The starting design was a 124-residue nanobody set against a largely helical face of a bacterial 5-formyltetrahydrofolate cyclo-ligase. All structures and binding changes described here were predicted by computation, not observed in experiments.

Target sequence: MPKTTIRETLLRQRRRLPADQCMSLSLEIQSYLMALDLFREADTLALYSPVQNEVYTEALFAEARQQKKRIVYPRVCGDDLEFVEVVSRSDLVHGYFGVLEPGEGPRVDVGEIDLLVVPGVAFDRVGHRLGYGKGFYDRALRAAPQSCRLAGLCFDFQWMTALPYDAHDVRMHAVVTEAGCRYCEQSRQ

Starting nanobody: EVQLLESGGGLVQPGGSLRLSCAASGFDFSKYFISWVRQAPGKGPEWVSGILIKYDIKYYARSVEGRFTISRDNSKNTLYLQMNSLRAEDTAVYYCAKLRRGKVSRNGSYFDHRGQGTLVTVSS

Folding the sequences together gives this model.
């Protein structure tokens, strides 16, 4: 199945989620992630600002703040993402393409991120990610060191048996849905 | 025993205000996502607003955003819904409810209500 067909099908289904389902499933997904060692052990955590019924990350932000983690969010800079520290969600402003981005704040190199929480249109059993087709996350993920753990968040209907992929695509270490956490076989070896 | 007791409903004119209360007992209120759900005559339940008590994170349905405010008083184990700029379409029985566990996405409600609810009527 072509990537464009997968995107259209799954994004249509996600857009139809009632707001209360989107919120309650997101709470379960965030709960599962917060229980993992890769979350508890991370000192610097990257989150995303959800759009179009993406899994919410607000509880992750709040818990990370209580644990005194450094939290960063992506901001579009030219063709790439930069990561900027955020201490309050009120620091997020409407940015590129209308996505909430950090305004001012210290820039943090991707090499300093311990856990990067990644959105996507779909994920598969081995950790492949299908993004929105703009390449921003693809480039950021390729720059991430091996010490940077990658967790994809999606609803269970976005978790696929297999996705089309390129040889140099970066795989997630874990994918978390409302059905639980799924650790991915590491093929980077 | 888990109990949720709603109060504060009544008859109000369009554009008016009401404040609903939900007294909770029998569980640790601060560890849950607690919501207001309403049910208009002849309709299914509609989620209105919720709060994740531990983090004070508040959510609103689009139909009420900007008009309703959810809040809590942990010392009284009580949840509130301040309803302003009321409209005829807000007429319903209002319940407070905890998140229903263990179910994957559906068109139905994920929430249990535990009390009788409180009737809000918005009418000229």
């Amino acid at each position: 199945m072509p990537k464009t067909t997968i995107r259209e099908t799954l994004l249509r289904q996600r857009r139809r989620l009632p707001a209360d389902q989107c919120m309650s499933l997101s709470l379960e997904i965030q709960s599962y992630l917060m229980a993992l060692d890769l979350f508890r052990e991370a000192d610097t955590l990257a989150l995303y600002s959800p759009v179009q019924n993406e899994v919410y990350t607000e509880a992750l932000f709040a818990e990370a703040r209580q644990q005194k983690k450094r939290i960063v969010y992506p901001r579009v800079c030219g063709d790439d993402l930069e990561f900027v520290e955020v201490v309050s969600r009120s620091d997020l402003v409407h940015g590129y393409f209308g996505v909430l981005e950090p305004g001012e704040g210290p820039r943090v190199d991707v090499g300093e991120i311990d856990l990067l929480v990644v959105p996507g249109v779909a994920f598969d059993r081995v950790g492949h990610r299908l993004g929105y087709g703009k390449g921003f996350y693809d480039r950021a993920l390729r720059a991430a060191p091996q010490s940077c753990r990658l967790a994809g968040l999606c609803f269970d209907f976005q978790w696929m048996t297999a996705l089309p992929y390129d040889a140099h695509d970066v795989r997630m270490h874990a994918v978390v849905t409302e059905a639980g956490c799924r650790y991915c076989e590491q093929s980077r070896q | 025993e888990v109990q949720l007791l709603e109060s504060g409903g009544g008859l109000v004119q369009p554009g008016g205000s009401l404040r609903l209360s939900c007294a909770a007992s029998g569980f640790d209120f601060s560890k849950y996502f607690i919501s207001w759900v309403r049910q208009a005559p002849g309709k299914g339940p509609e989620w209105v607003s919720g709060i994740l008590i531990k983090y004070d994170i508040k959510y609103y349905a689009r139909s009420v955003e900007g008009r309703f405010t959810i809040s809590r008083d942990n010392s009284k184990n009580t949840l509130y819904l301040q309803m302003n700029s009321l409209r005829a379409e807000d007429t319903a029985v209002y319940y407070c409810a905890k998140l229903r566990r263990g179910k994957v996405s559906r068109n139905g409600s994920y929430f249990d209500h535990r009390g009788q609810g409180t009737l809000v009527t918005v009418s000229s």

The binder's CDR2 met an acidic patch: K54 formed a salt bridge with target E63, Y55 hydrogen-bonded to E63, I57 rested on E58, and Y59 hydrogen-bonded to E58. Binder F33, W47 and Y59 gathered around target M23, while Y110 in CDR3 lay against target Q21 and S24. Each trial began from the best design so far, called the baseline.

Trial 1 made L99M/F111Y in CDR3, where L99 grazed target S24 and F111 grazed target M23. The binder bearing both was predicted to engage the target more tightly, and became the baseline. The pose shifted, M99 packed against target D20 and S24, and Y111 hydrogen-bonded to D20. A tyrosine hydroxyl suits a carboxylate, though neither mutation could be credited alone.

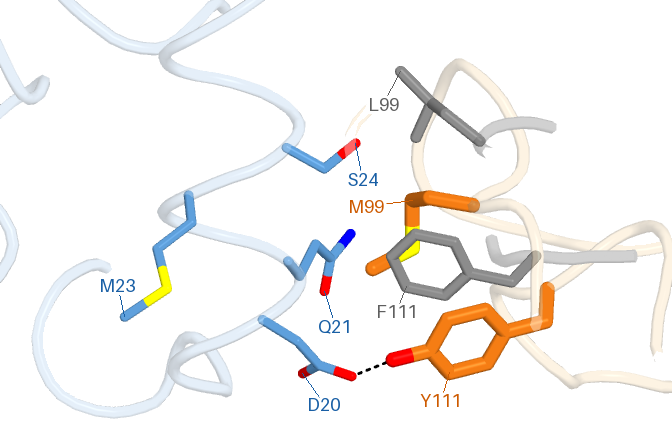
L99M/F111Y near target D20, Q21, M23 and S24, with old side chains gray, new ones orange and target residues blue. Here and below, any dashes link polar atoms that lie close in one sampled model; the text goes by what most predictions agree on, which may be fewer bonds.

Trial 2 tried Y32M/Y59A. Binder Y32 only brushed target L27, whereas Y59 lay against target M23, Y56 and E58. With the pair introduced, predicted binding was greatly weakened. M32 made no stable contact and A59 reached only M23, so losing the ring and hydroxyl at 59 was the likelier cause.

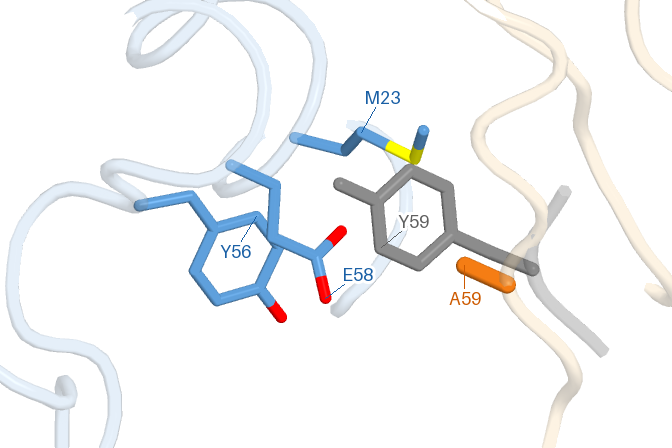
Y59A beside target M23, Y56 and E58.

Trial 3 made M99N, replacing the methionine that rested on target D20 and S24. It appeared to improve binding in the model and was kept. N99 merely skimmed S24, but binder R101 gained contacts with target L27 and S31, and the G102 backbone hydrogen-bonded to target E28. The shorter, polar residue may have let its CDR3 neighbors settle onto the helix.

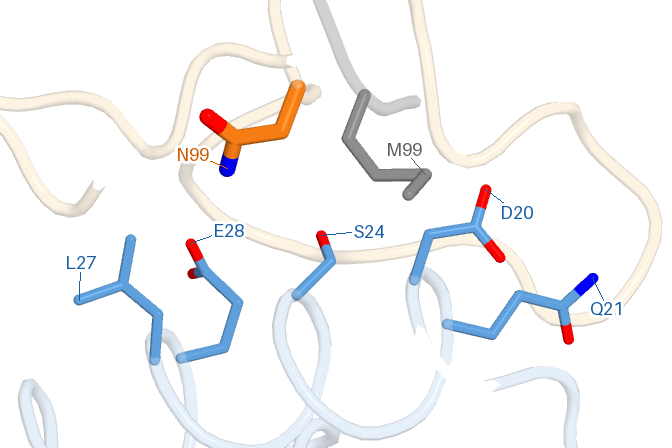
M99N among target D20, Q21, S24, L27 and E28.

Trial 4 tested I57K, where the isoleucine leaned on target E58. In brief, the prediction was far worse. The variant could not be placed reliably, leaving no contacts to explain why. A nearby acid was evidently not enough to make lysine a good fit.

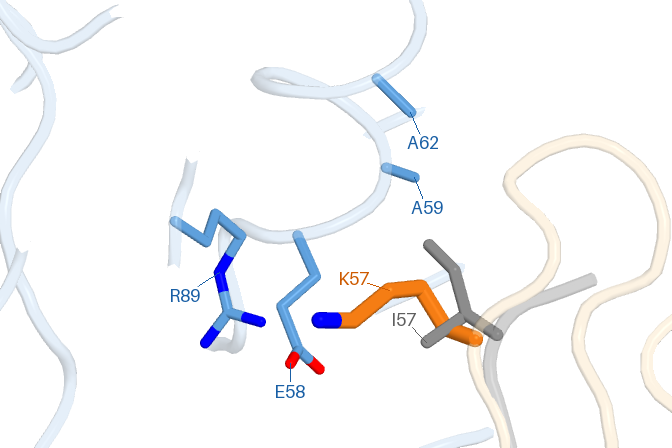
I57K laid onto the earlier pose, near target E58, A59, A62 and R89.

Trial 5 combined R101G/Y110N. R101 had lain across target L27 and E28, with a salt bridge to E28 and a hydrogen bond to S31, while Y110 touched target Q21 and L25. This binder was predicted to hold less tightly than the baseline. G101 hardly reached E28, although N110 hydrogen-bonded to target S24 and the D20 backbone. Losing the arginine plausibly outweighed those new bonds.

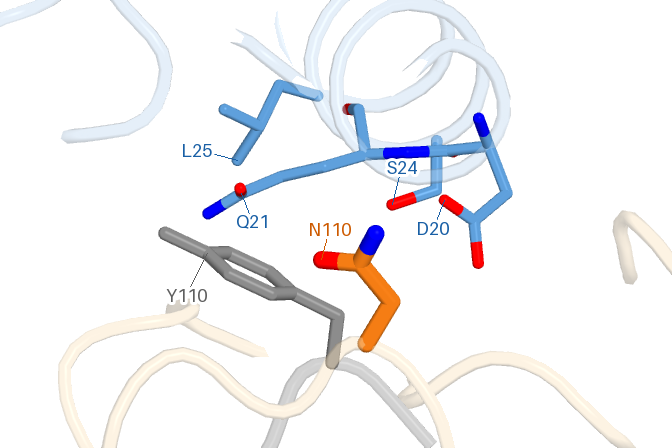
Y110N beside target D20, Q21, S24 and L25.

Trial 6 made V104Y, enlarging a valine that sat on target L25. Predicted binding was left essentially unchanged, and the baseline stood. In a shifted pose, Y104 reached target L17 and Q21, while binder R101 lost its salt bridge and its contacts with target L27 and S31. The gains and losses may have cancelled.

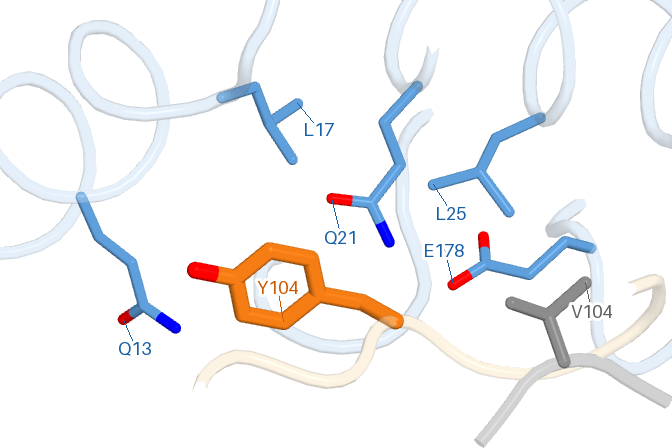
V104Y near target L17, Q21 and L25, with the old binder laid onto the new pose.

Trial 7 introduced Y59K/G102R, changing the tyrosine on target M23, Y56 and E58 and the glycine whose backbone bonded to target E28. The pair appeared to impair modelled binding severely. K59 formed a salt bridge with E58 but lost Y56, and R102 only grazed E28 and the target's Y32. Either mutation could have been responsible, and the new charge pair did not rescue the design.

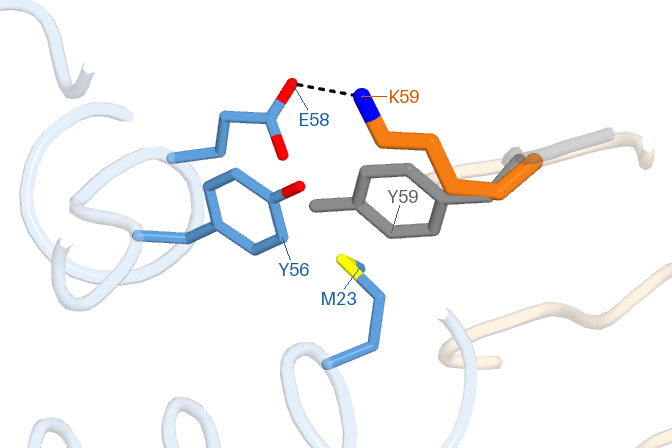
Y59K beside target M23, Y56 and E58.

Trial 8 made G102E alone, again at the backbone bond to target E28. The computed verdict was far worse. E102 found no lasting contact, and binder R101 slipped from target L27 and S31. Repulsion from E28 was possible, but the arginine had also lost the bond, suggesting that the loop needed glycine's small size or flexibility.

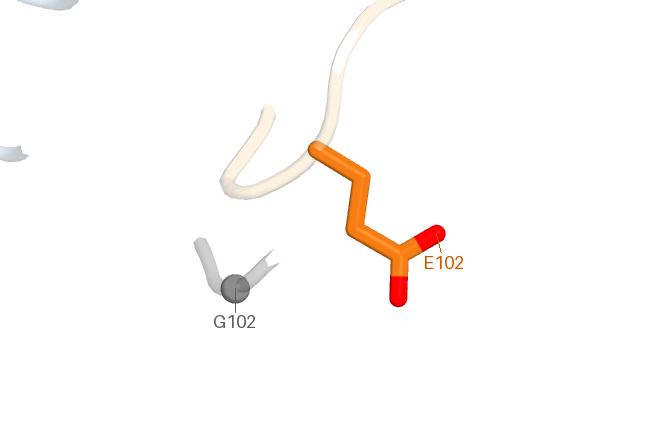
G102E, with the old binder laid onto the new pose.

Trial 9 tried I57M at the isoleucine resting on target E58. The resulting binder was predicted to engage far less tightly than the baseline. No dependable pose emerged, so the structural cause remained uncertain.

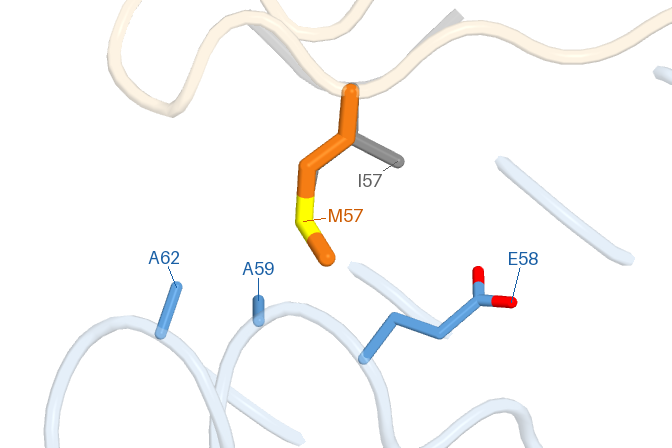
I57M near target E58, A59 and A62.

Trial 10 made R101N, changing only the arginine that met target L27, E28 and S31. With it, predicted binding was weakened. N101 scarcely touched L27 and E28. Asparagine lacks arginine's reach and charge, both of which probably helped here.

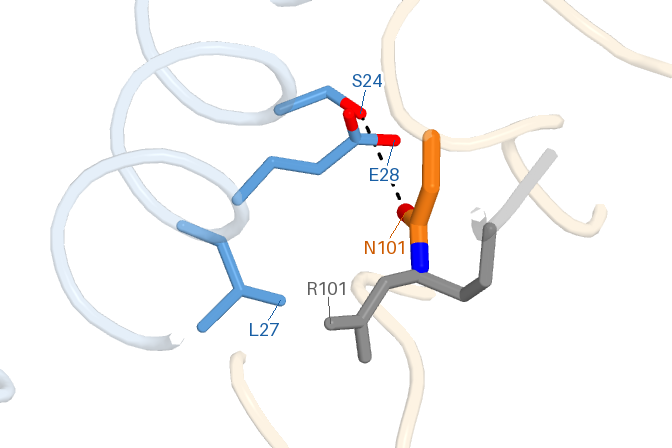
R101N near target S24, L27 and E28, with the old binder laid onto the new pose.

Trial 11 paired Y59G/R101S, replacing the tyrosine on target M23, Y56 and E58 along with that same arginine. Together they appeared to impair computed binding greatly. G59 only brushed M23, S101 had no stable partner, and binder G102 lost its bond to target E28. Stripping both patches likely explained the result, though their shares could not be separated.

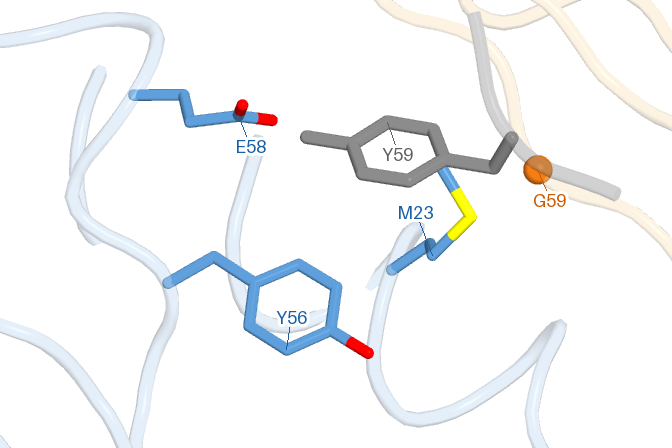
Y59G beside target M23, Y56 and E58.

Trial 12 tested I57M/V104W, at residues touching target E58 and L25 respectively. Summed up, the prediction was much worse. M57 still met E58 and W104 reached target L17, P18 and Q21, but binder R101 lost the same contacts as with V104Y. An aromatic ring at 104 may have displaced it, although I57M had already been very costly by itself.

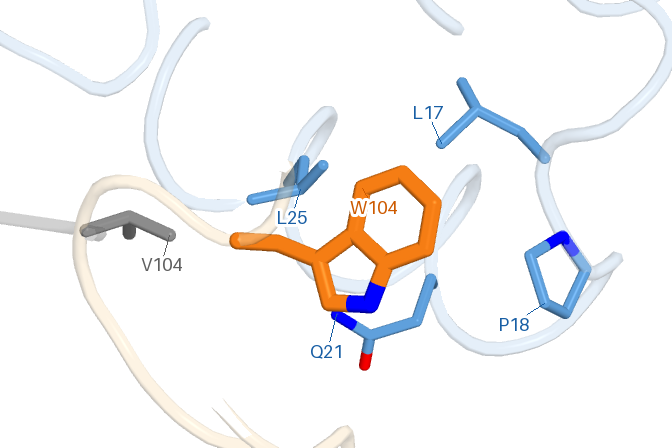
V104W near target L17, P18, Q21 and L25, with the old binder laid onto the new pose.

Trial 13 made I57V, trimming a carbon from the side chain on target E58. The binder bearing it was expected to engage less tightly than the baseline. V57 still rested on E58, so the contacts did not explain the loss. Valine shares isoleucine's branching near the backbone, perhaps why it cost less than lysine or methionine.

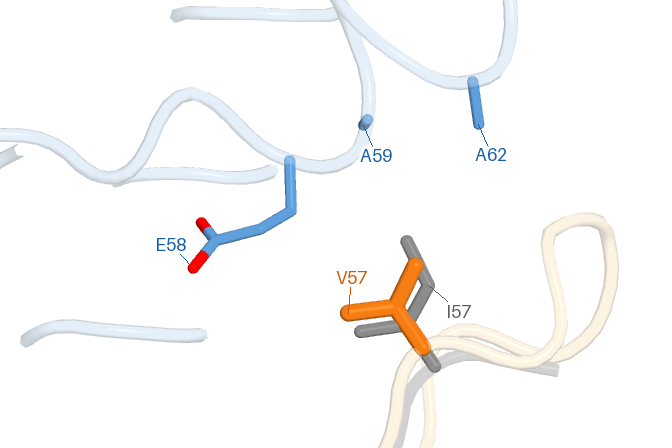
I57V near target E58, A59 and A62.

Trial 14 tried R100Y, at an arginine that only skimmed target E28. Once it was introduced, modelled binding weakened. Y100 made glancing contact with target S24 and E28, and neighboring binder R101 came off target L27. The cost may have been indirect, through the shape of the loop.

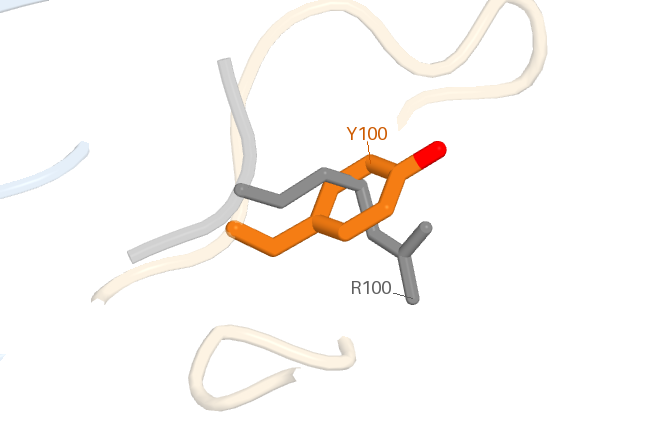
R100Y in the binder.

Trial 15 made F33V in CDR1, where the ring lay against target M23 and S24. It appeared to improve predicted binding and joined the baseline. V33 kept M23 and binder I57 gained target A59, while binder Y59 lost its packing and hydrogen bond with target E58. The smaller residue may have let CDR2 reseat, and that hydrogen bond seemed dispensable.

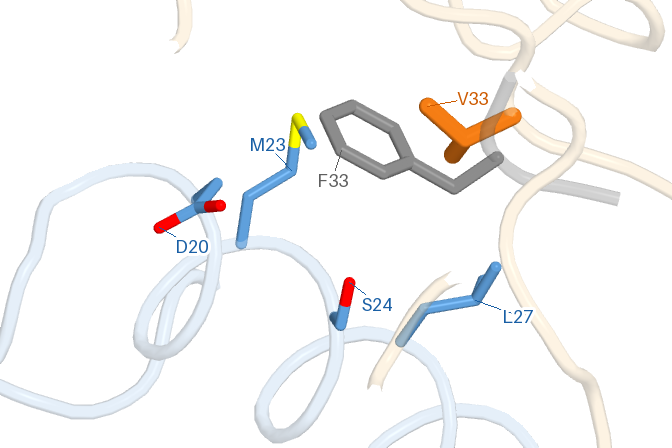
F33V among target D20, M23, S24 and L27.

Trial 16 introduced G102V at the glycine still bonded to target E28. The short answer from the model was far worse. V102 only brushed target L25, E28 and E178, and binder R101 again left target L27 and S31. Positive, negative and nonpolar replacements had now all lost the backbone bond, pointing to loop geometry more than charge.

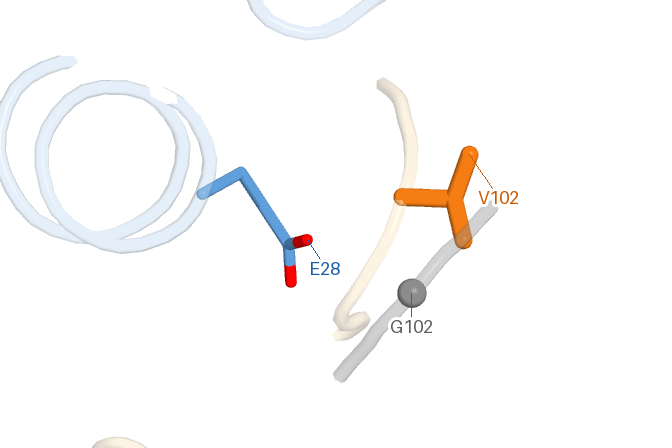
G102V beside target E28.

Trial 17 repeated I57M, now that the isoleucine touched both target E58 and A59. This binder was predicted to hold far less tightly than the baseline. M57 kept both partners, so the contacts offered no explanation. A preference for isoleucine's size and branched shape would fit every variant tried there.

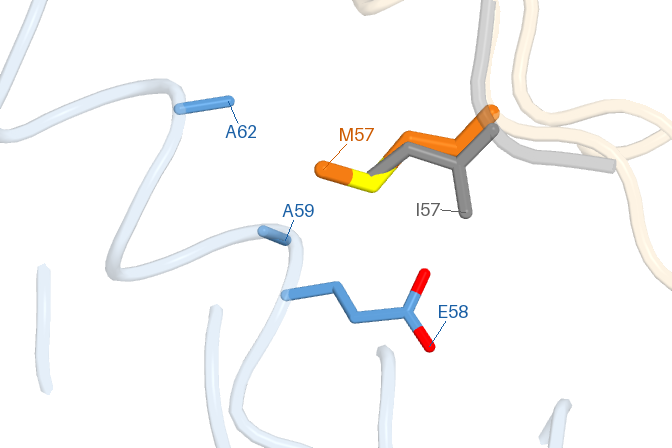
I57M beside target E58, A59 and A62.

Trial 18 made Y110V, where the tyrosine covered target Q21, S24 and L25. With it in place, predicted binding improved, and it was kept. V110 packed against target D20 and Q21, binder R106 reached target F157, and the binder's G108 backbone hydrogen-bonded to Q21, though N99 lost a hydrogen bond to target S24. Removing the ring probably let more of CDR3 approach.

That design was the best overall. It carried F33V/L99N/Y110V/F111Y relative to the start and was predicted to bind far better, with a confidently modelled interface.

Final nanobody: EVQLLESGGGLVQPGGSLRLSCAASGFDFSKYVISWVRQAPGKGPEWVSGILIKYDIKYYARSVEGRFTISRDNSKNTLYLQMNSLRAEDTAVYYCAKNRRGKVSRNGSVYDHRGQGTLVTVSS

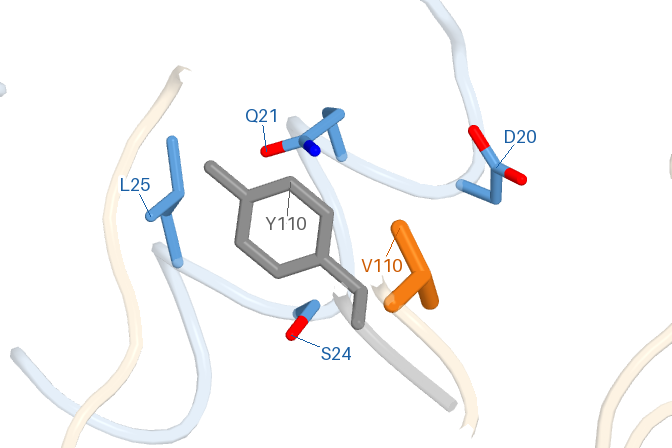
Y110V beside target D20, Q21, S24 and L25.



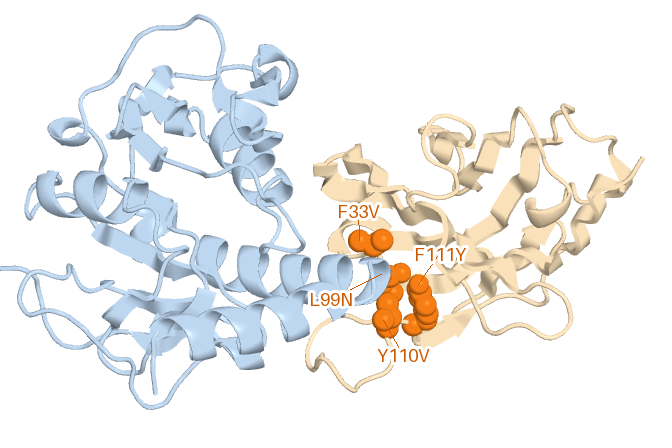
The final complex, with the target pale blue, the binder pale orange and side chains that differ from the start as orange spheres.

Against this target, the predictions favored nonpolar packing around its M23, supplied by binder V33, W47 and the ring of Y59. They favored isoleucine at binder position 57 against target E58 and A59, with the unmutated Y55 bonding to target E63. In CDR3, they favored a long, positive R101 across target L27, E28 and S31, followed by G102 offering its backbone to E28. Binder Y111 provided a hydrogen bond to target D20, though it was never tested alone.

Smaller residues were preferred at binder positions 33 and 110 (valine) and 99 (asparagine), apparently because they let other residues make contact, while aromatic bulk at 104 brought no predicted gain. The changes to avoid were replacing I57, giving G102 a side chain, shortening R101, putting tyrosine at 100 and, judging only from paired mutations, removing the ring of Y59.